The target is a bacterial group 1 truncated hemoglobin.

Target sequence: MSTLYERLGGEEAVDAAVDIFYDKVIADERISDYFINLDMVAQATKQKNFLTMVFGGPSNYGGKDMRSGHAHLGLNEEHFDAVVENLAATLQELNVAESDINDVANIANSVKDDVLNR

Starting minibinder sequence: PSLEQRLLRLLRRYFREMFPDDPNADFDAFISFLMFLGFAKGRGKSEEVVEEEMRSARRALEEVRRAQ

Computed backbone of the complex, before any changes:
């Protein structure tokens, strides 16, 4: 059975999604200050390696040395909204159907309390 | 907790364990969670297939943790 990684188009699909997403959030004033001191190459590499692994792609390393910097996550609701909206815009750019994008947004909202540490 | 809540909590544990000196673990976990869902849902998978992909992801993460 082919892996999800192979069905998605492999490295190119994962790389595109991660790169598009981070380009959007660094341009979004609601959350861009979070990224100002981060190594964005390290951030993106961390996500690409993780997604590749969980989708059944080539084995990757744990990434012990890929620290992104000193920003820390004190997510507030404005940050949460910015993340979800930019993720949705990323999926639109990758031609994901609007009904599926809405499903992802609804699931994100169902875990909002967990994300905001309530 | 829902399957999605369990996955999110597993991802948080993963990033905290794999990058213990990085304060961004919870943010990373949330991004990874949304990316995973977007790809799984966006490919038109039934709920049963999405649940199986989430269980497969959990197994993969546990294997990486044990290899530490």
């Amino acid at each position: 059975m082919s892996t999800l990684y192979e069905r998605l188009g492999g490295e190119e699909a994962v790389d595109a999604a991660v790169d598009i997403f981070y380009d959007k959030v660094i341009a979004d004033e609601r959350i861009s200050d979070y990224f100002i001191n981060l190594d964005m190459v390290a951030q993106a590499t961390k996500q690409k390696n993780f997604l590749t692994m969980v989708f059944g792609g080539p084995s990757n390393y744990g990434g012990k040395d890929m620290r992104s910097g000193h920003a820390h996550l004190g997510l507030n609701e404005e940050h949460f909204d910015a993340v979800v909206e930019n993720l949705a815009a990323t999926l639109q750019e990758l031609n994901v159907a609007e009904s599926d994008i809405n499903d992802v947004a609804n699931i994100a909202n169902s875990v909002k309390d967990d994300v905001l540490n309530r | 907790p829902s399957l999605e809540q369990r996955l999110l909590r597993l991802l948080r544990r993963y990033f905290r364990e794999m990058f213990p000196d990085d304060p961004n673990a919870d943010f990373d976990a949330f991004i990874s969670f949304l990316m995973f869902l977007g790809f799984a849902k966006g490919r038109g998978k039934s709920e049963e297939v999405v649940e199986e992909e989430m269980r497969s992801a959990r197994r993969a993460l546990e294997e990486v943790r044990r290899a530490q």

All structures and binding outcomes here are computed by a model, not measured.

## Mutant 1: position 27

What does F27→I do in the binder's second helix?

Result: It is predicted to strengthen binding and is kept. Isoleucine retains target Y34 and L75 and trades F35 for I31 and V83, so a branched side chain may sit well in this hydrophobic patch.

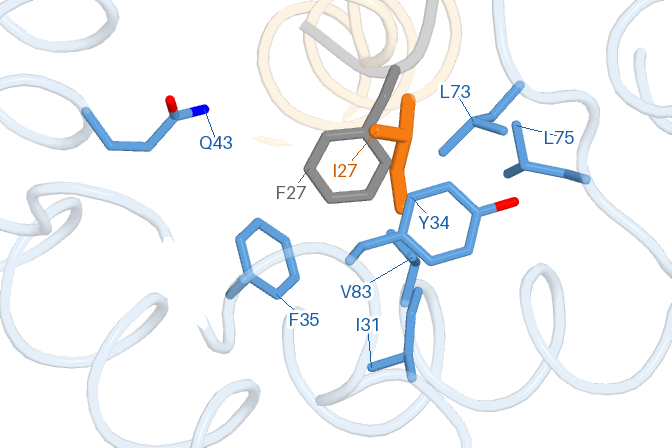
F27→I near target Y34, L75 and V83, with the old side chain gray, the new one orange and target residues blue. Each close-up shows one of several predicted models, with close polar atoms joined by dashes; the text goes by what most predictions agree on, which may be fewer bonds.

## Mutant 2: positions 21 and 67

How does D21→P/A67→L, in a loop and the third helix, fare?

Result: It falls far behind the best design so far, with no reliable pose predicted. Binder D21 lay against target H70, while A67 had no steady partner. Proline may distort the loop, but neither change is tested alone.

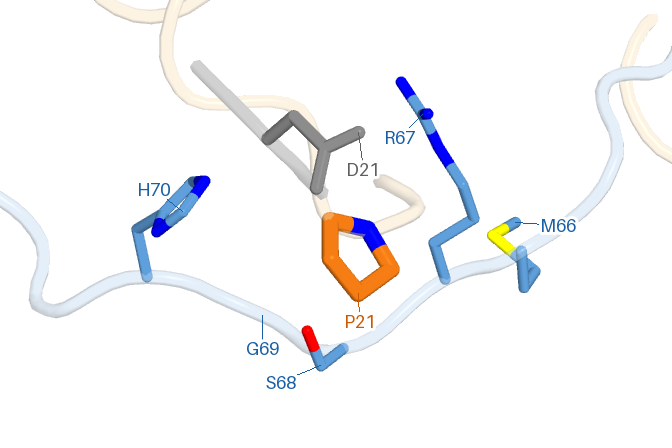
D21→P overlaid on the earlier pose, near target R67 and H70.

## Mutant 3: position 12

What follows from R12→Y in the first helix?

Result: Predicted binding weakens greatly, and the binder's placement becomes uncertain. Arginine hydrogen-bonded to the backbone of target D114, a link that stiffer tyrosine may be unable to reproduce.

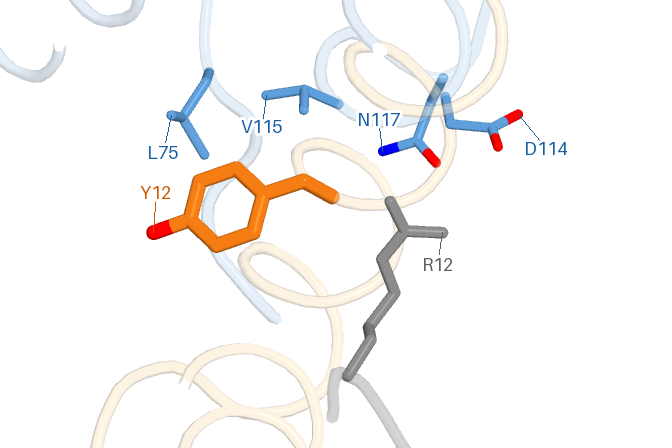
R12→Y overlaid on the earlier pose, near target D114 and V115.

## Mutant 4: positions 19 and 34

What if F19→Q/L34→N puts amides in the loop and second helix?

Result: The pair is predicted to be strongly deleterious. Binder Q19 still meets target K46, but N34 keeps only target L87, losing V84 and A108. Burying a polar amide among hydrocarbons is a plausible cost.

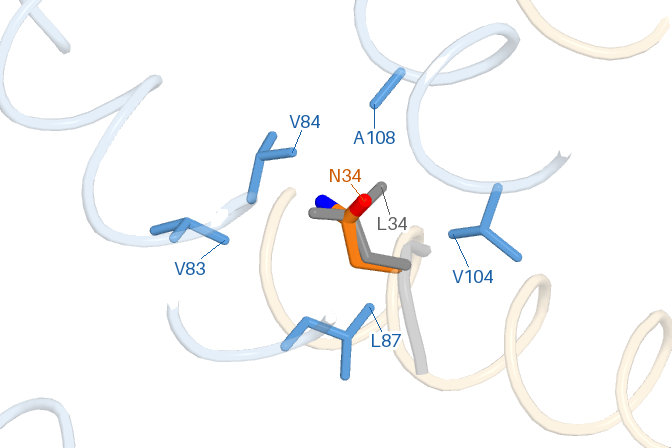
L34→N among target V84, L87 and A108.

## Mutant 5: positions 8 and 30

Does L8→I/F30→D, spanning the first two helices, help or hurt?

Result: It is predicted to weaken binding. Binder F30 touched target F80, V83, V84, A108 and V115; aspartate keeps only V115, and its charge probably suits this patch poorly. Binder I8 also loses target V111.

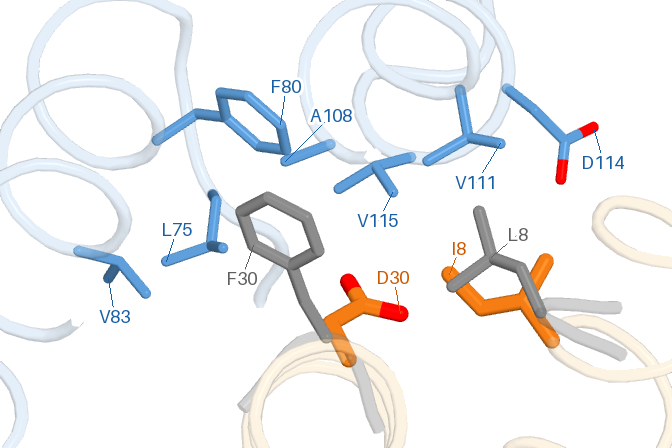
F30→D and L8→I near target F80, V111 and V115.

## Mutant 6: positions 30 and 45

What about F30→P/K45→Q, in the second helix and following loop?

Result: This mutant comes out behind in the prediction. Glutamine removes a positive charge near target R7, but proline retains only target V115 from the ring's contacts and may disturb the helix.

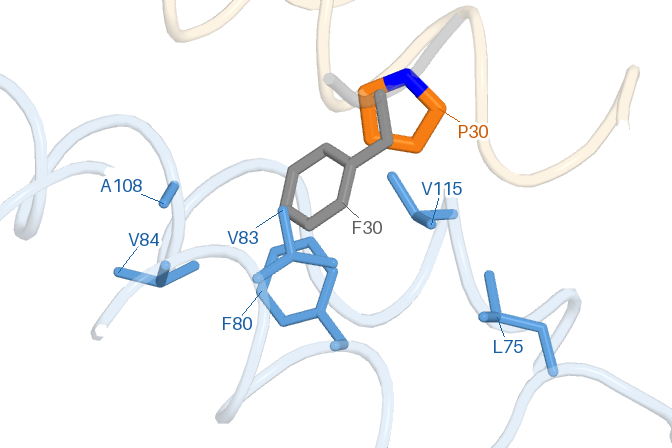
F30→P beside target F80, V83 and V115.

## Mutant 7: position 43

How does R43→S, late in the second helix, compare?

Result: It is predicted to be beneficial and is carried forward. Arginine rested on target L8, whereas serine only grazes L4 and L8. No new packing explains the gain, though removing a bulky cation beside leucines may help.

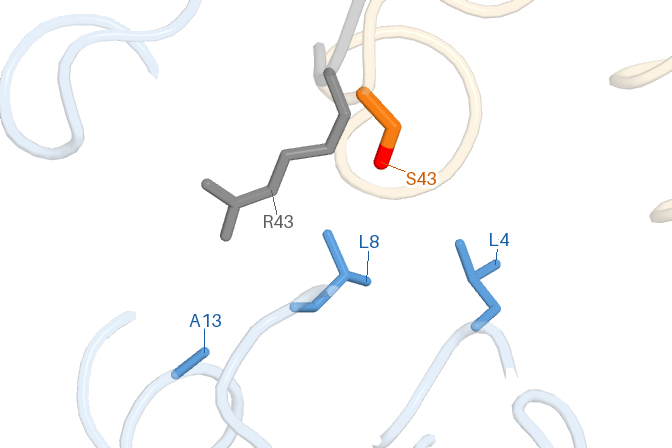
R43→S near target L4, L8 and A13.

## Mutant 8: positions 36 and 46

What does F36→I/S46→Y do in the second and third helices?

Result: The pair comes out ahead in the prediction, and both changes stay. Binder I36 keeps target F55 but loses V54, while Y46 reaches target I107, where serine had no stable contact. The added packing may outweigh the loss, though neither change is isolated.

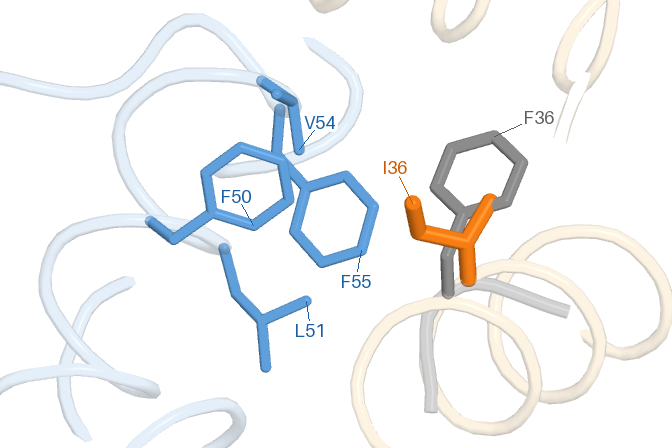
F36→I beside target V54 and F55.

## Mutant 9: position 53

What happens with E53→V in the third helix?

Result: Predicted binding strengthens, and valine is kept. It gives up a hydrogen bond to the backbone of target F55 but still lies against V54 and F55. This nonpolar surface seems to prefer a hydrocarbon to a carboxylate.

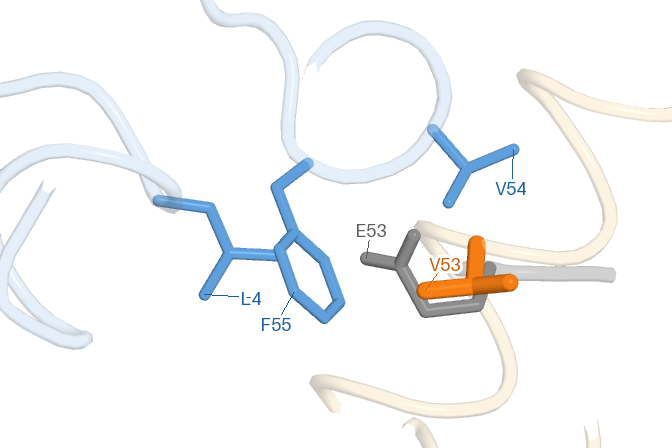
E53→V against target V54 and F55.

## Mutant 10: positions 15 and 52

Does trimming side chains in the first and third helices with F15→L/E52→D matter?

Result: It is predicted to be neutral and is not adopted. Binder L15 loses target K46 but holds F50, and D52 only brushes target L4. A new salt bridge from binder R12 to target D114 may compensate.

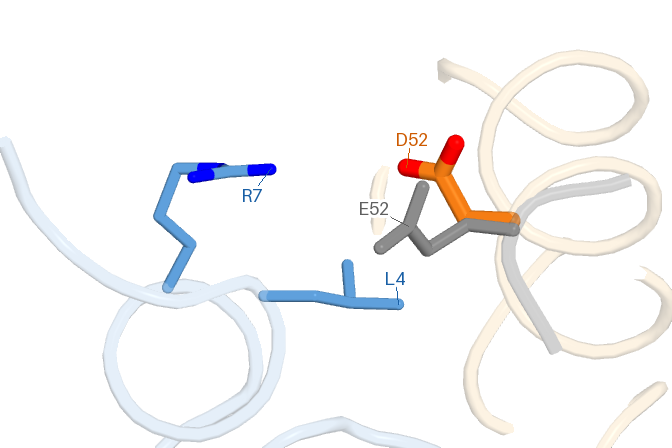
E52→D near target L4 and R7.

## Mutant 11: positions 27 and 56

How does I27→F/S56→N, pairing the original ring with a third-helix amide, fare?

Result: It is predicted to strengthen binding and becomes the best design so far. Binder F27 adds target I31, F35 and V83 to the Y34 and L75 that isoleucine touched here. Binder N56, like serine, hydrogen-bonds to the backbone of target V54. Since isoleucine won earlier, the gain may reflect N56 or the altered surroundings.

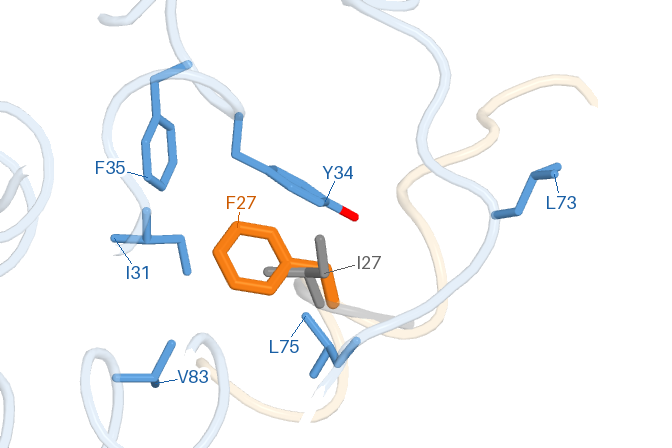
I27→F among target I31, Y34, F35 and L75.

## Mutant 12: positions 27 and 31

What if F27→Y/I31→N adds polar groups to the second helix?

Result: The pair is predicted to be deleterious. Binder Y27 loses target L75, and N31 loses target Q47 while hydrogen-bonding to Y22. That bond may not repay the cost of burying polar atoms.

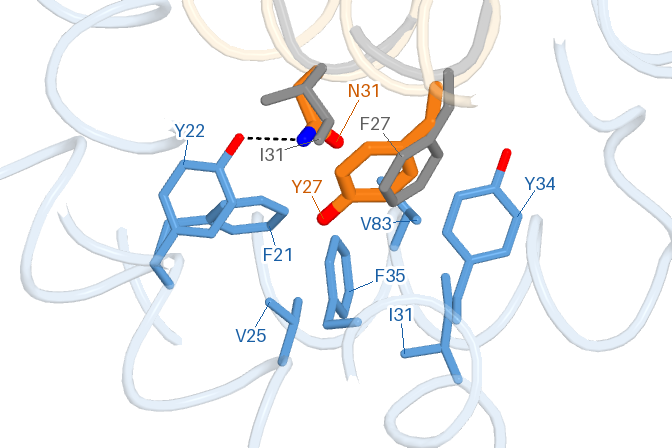
F27→Y and I31→N near target F21, Y22 and Y34.

## Mutant 13: position 38

What does G38→L do in the second helix?

Result: It comes out behind in the prediction. Glycine skimmed target L91 and V104; leucine packs against L91, but the salt bridge from binder R9 to target D114 disappears. The extra bulk may shift the binder.

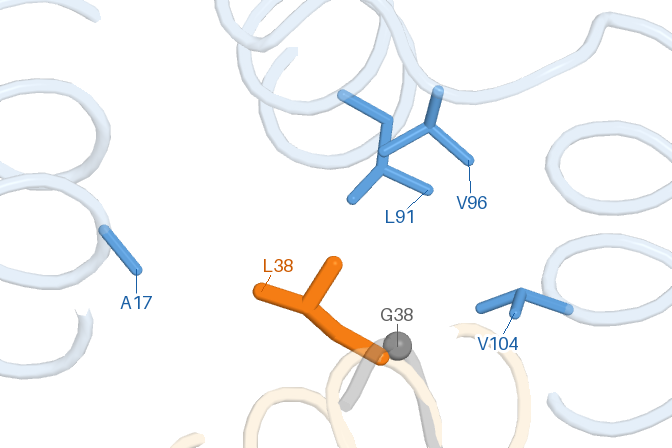
G38→L near target L91 and V104.

## Mutant 14: position 11

How does L11→M in the first helix compare?

Result: Predicted binding is about the same, so leucine stays. Both residues rest on target F50, which appears to accept either hydrophobic shape.

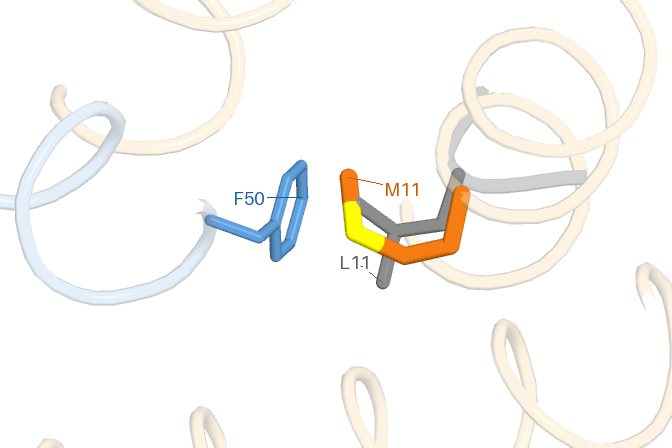
L11→M beside target F50.

## Mutant 15: positions 17 and 33

What comes of E17→T/F33→W in the first two helices?

Result: The mutant draws level in the prediction and is set aside. Neither residue at binder position 17 has a steady partner. Tryptophan extends from target V111 to I107 and A108, perhaps offset by binder L34 losing target V83 and V84.

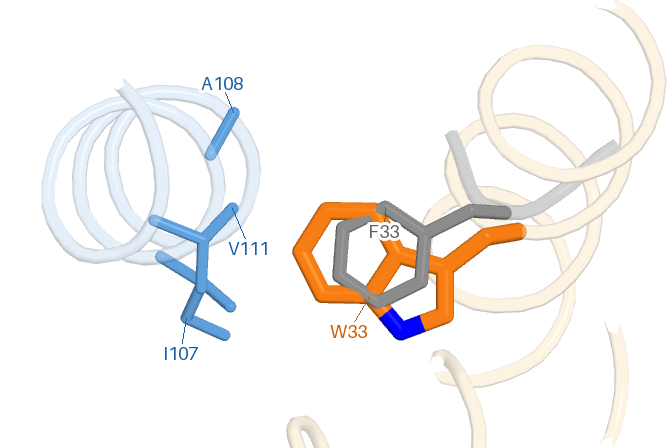
F33→W near target I107, A108 and V111.

## Mutant 16: positions 32 and 36

What if S32→Q/I36→W enlarges two second-helix side chains?

Result: Binding is predicted to weaken sharply, and no dependable pose emerges. Binder S32 hydrogen-bonded to target Q47 and touched F50, while I36 met target L51 and F55. Crowding by either replacement is a possible cause.

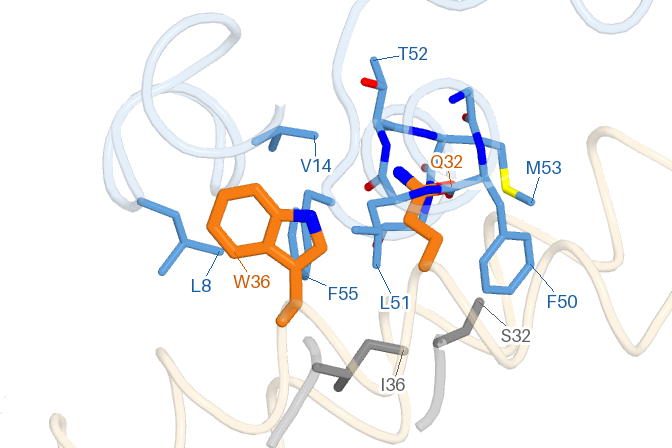
I36→W and S32→Q overlaid on the earlier pose, near target F50, L51 and F55.

## Mutant 17: positions 15 and 39

How does F15→E/F39→W, in the first two helices, fare?

Result: It lands far behind in the prediction. Binder E15 forms a salt bridge with target K46 but leaves F50, while W39 keeps the old ring's partners and adds target L51. Lost aromatic packing or excess bulk could be responsible.

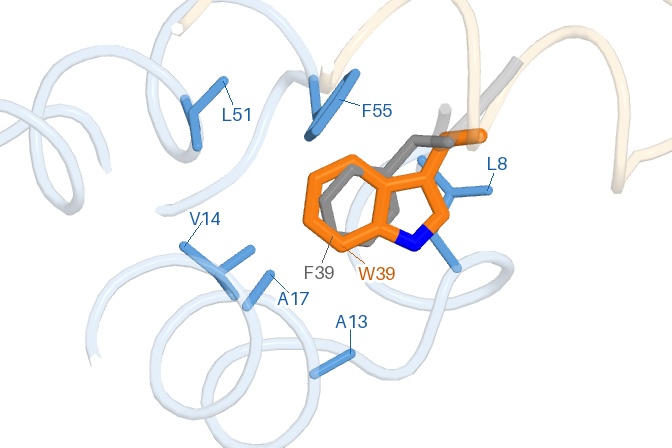
F39→W among target L8, A17, L51 and F55.

## Mutant 18: position 49

What does V49→D do in the third helix?

Result: It is predicted to be neutral, and valine stays. Aspartate keeps target L4 and forms a salt bridge with R7, but binder K45 now sits near that same positive residue, possibly cancelling the benefit.

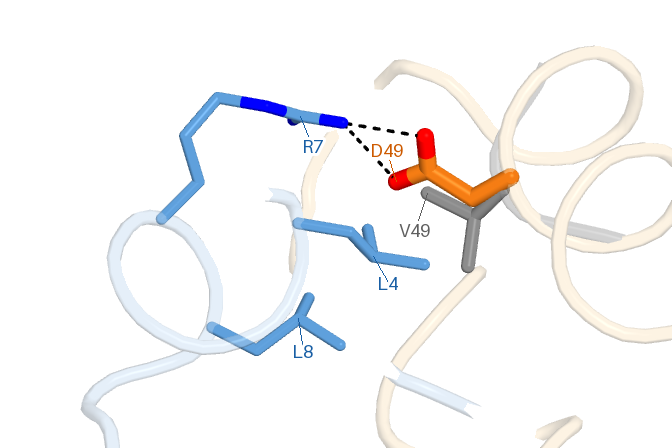
V49→D near target L4 and R7.

## What the target wants

The best design overall is mutant 11, predicted to bind far better than the start. It carries F36→I/R43→S/S46→Y/E53→V/S56→N, with position 27 back to phenylalanine.

Final sequence: PSLEQRLLRLLRRYFREMFPDDPNADFDAFISFLMILGFAKGSGKYEEVVEEVMRNARRALEEVRRAQ

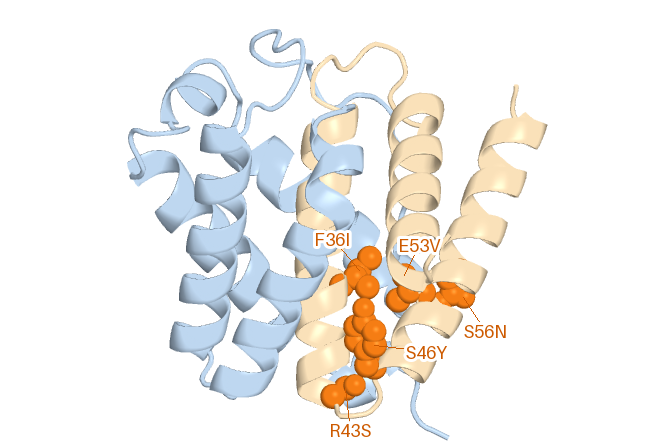
The final complex, with the target pale blue, the binder pale orange and side chains that differ from the start as orange spheres.

The predictions favor a hydrophobic face on the binder's second helix: phenylalanine or isoleucine at 27 against target Y34 and L75, F30 against target F80 and V83, I31 against target F21, L34 against target L87, and I36 and F39 against target F55. They also favor small residues at binder positions 38 and 43, and possibly 32.

On the flanking helices, they favor binder R12 bonding to the backbone of target D114, nonpolar residues at 11 and 15 over target F50, and valine at 53 against target V54 and F55. Binder Y46 and N56, like I36, come out ahead only within pairs.

Mutants with polar groups on the hydrophobic face, proline at 21 or 30, or more bulk at 32, 36, 38 or 39 are disfavored, although most of that evidence comes from paired changes. An added contact or salt bridge does not by itself ensure stronger predicted binding.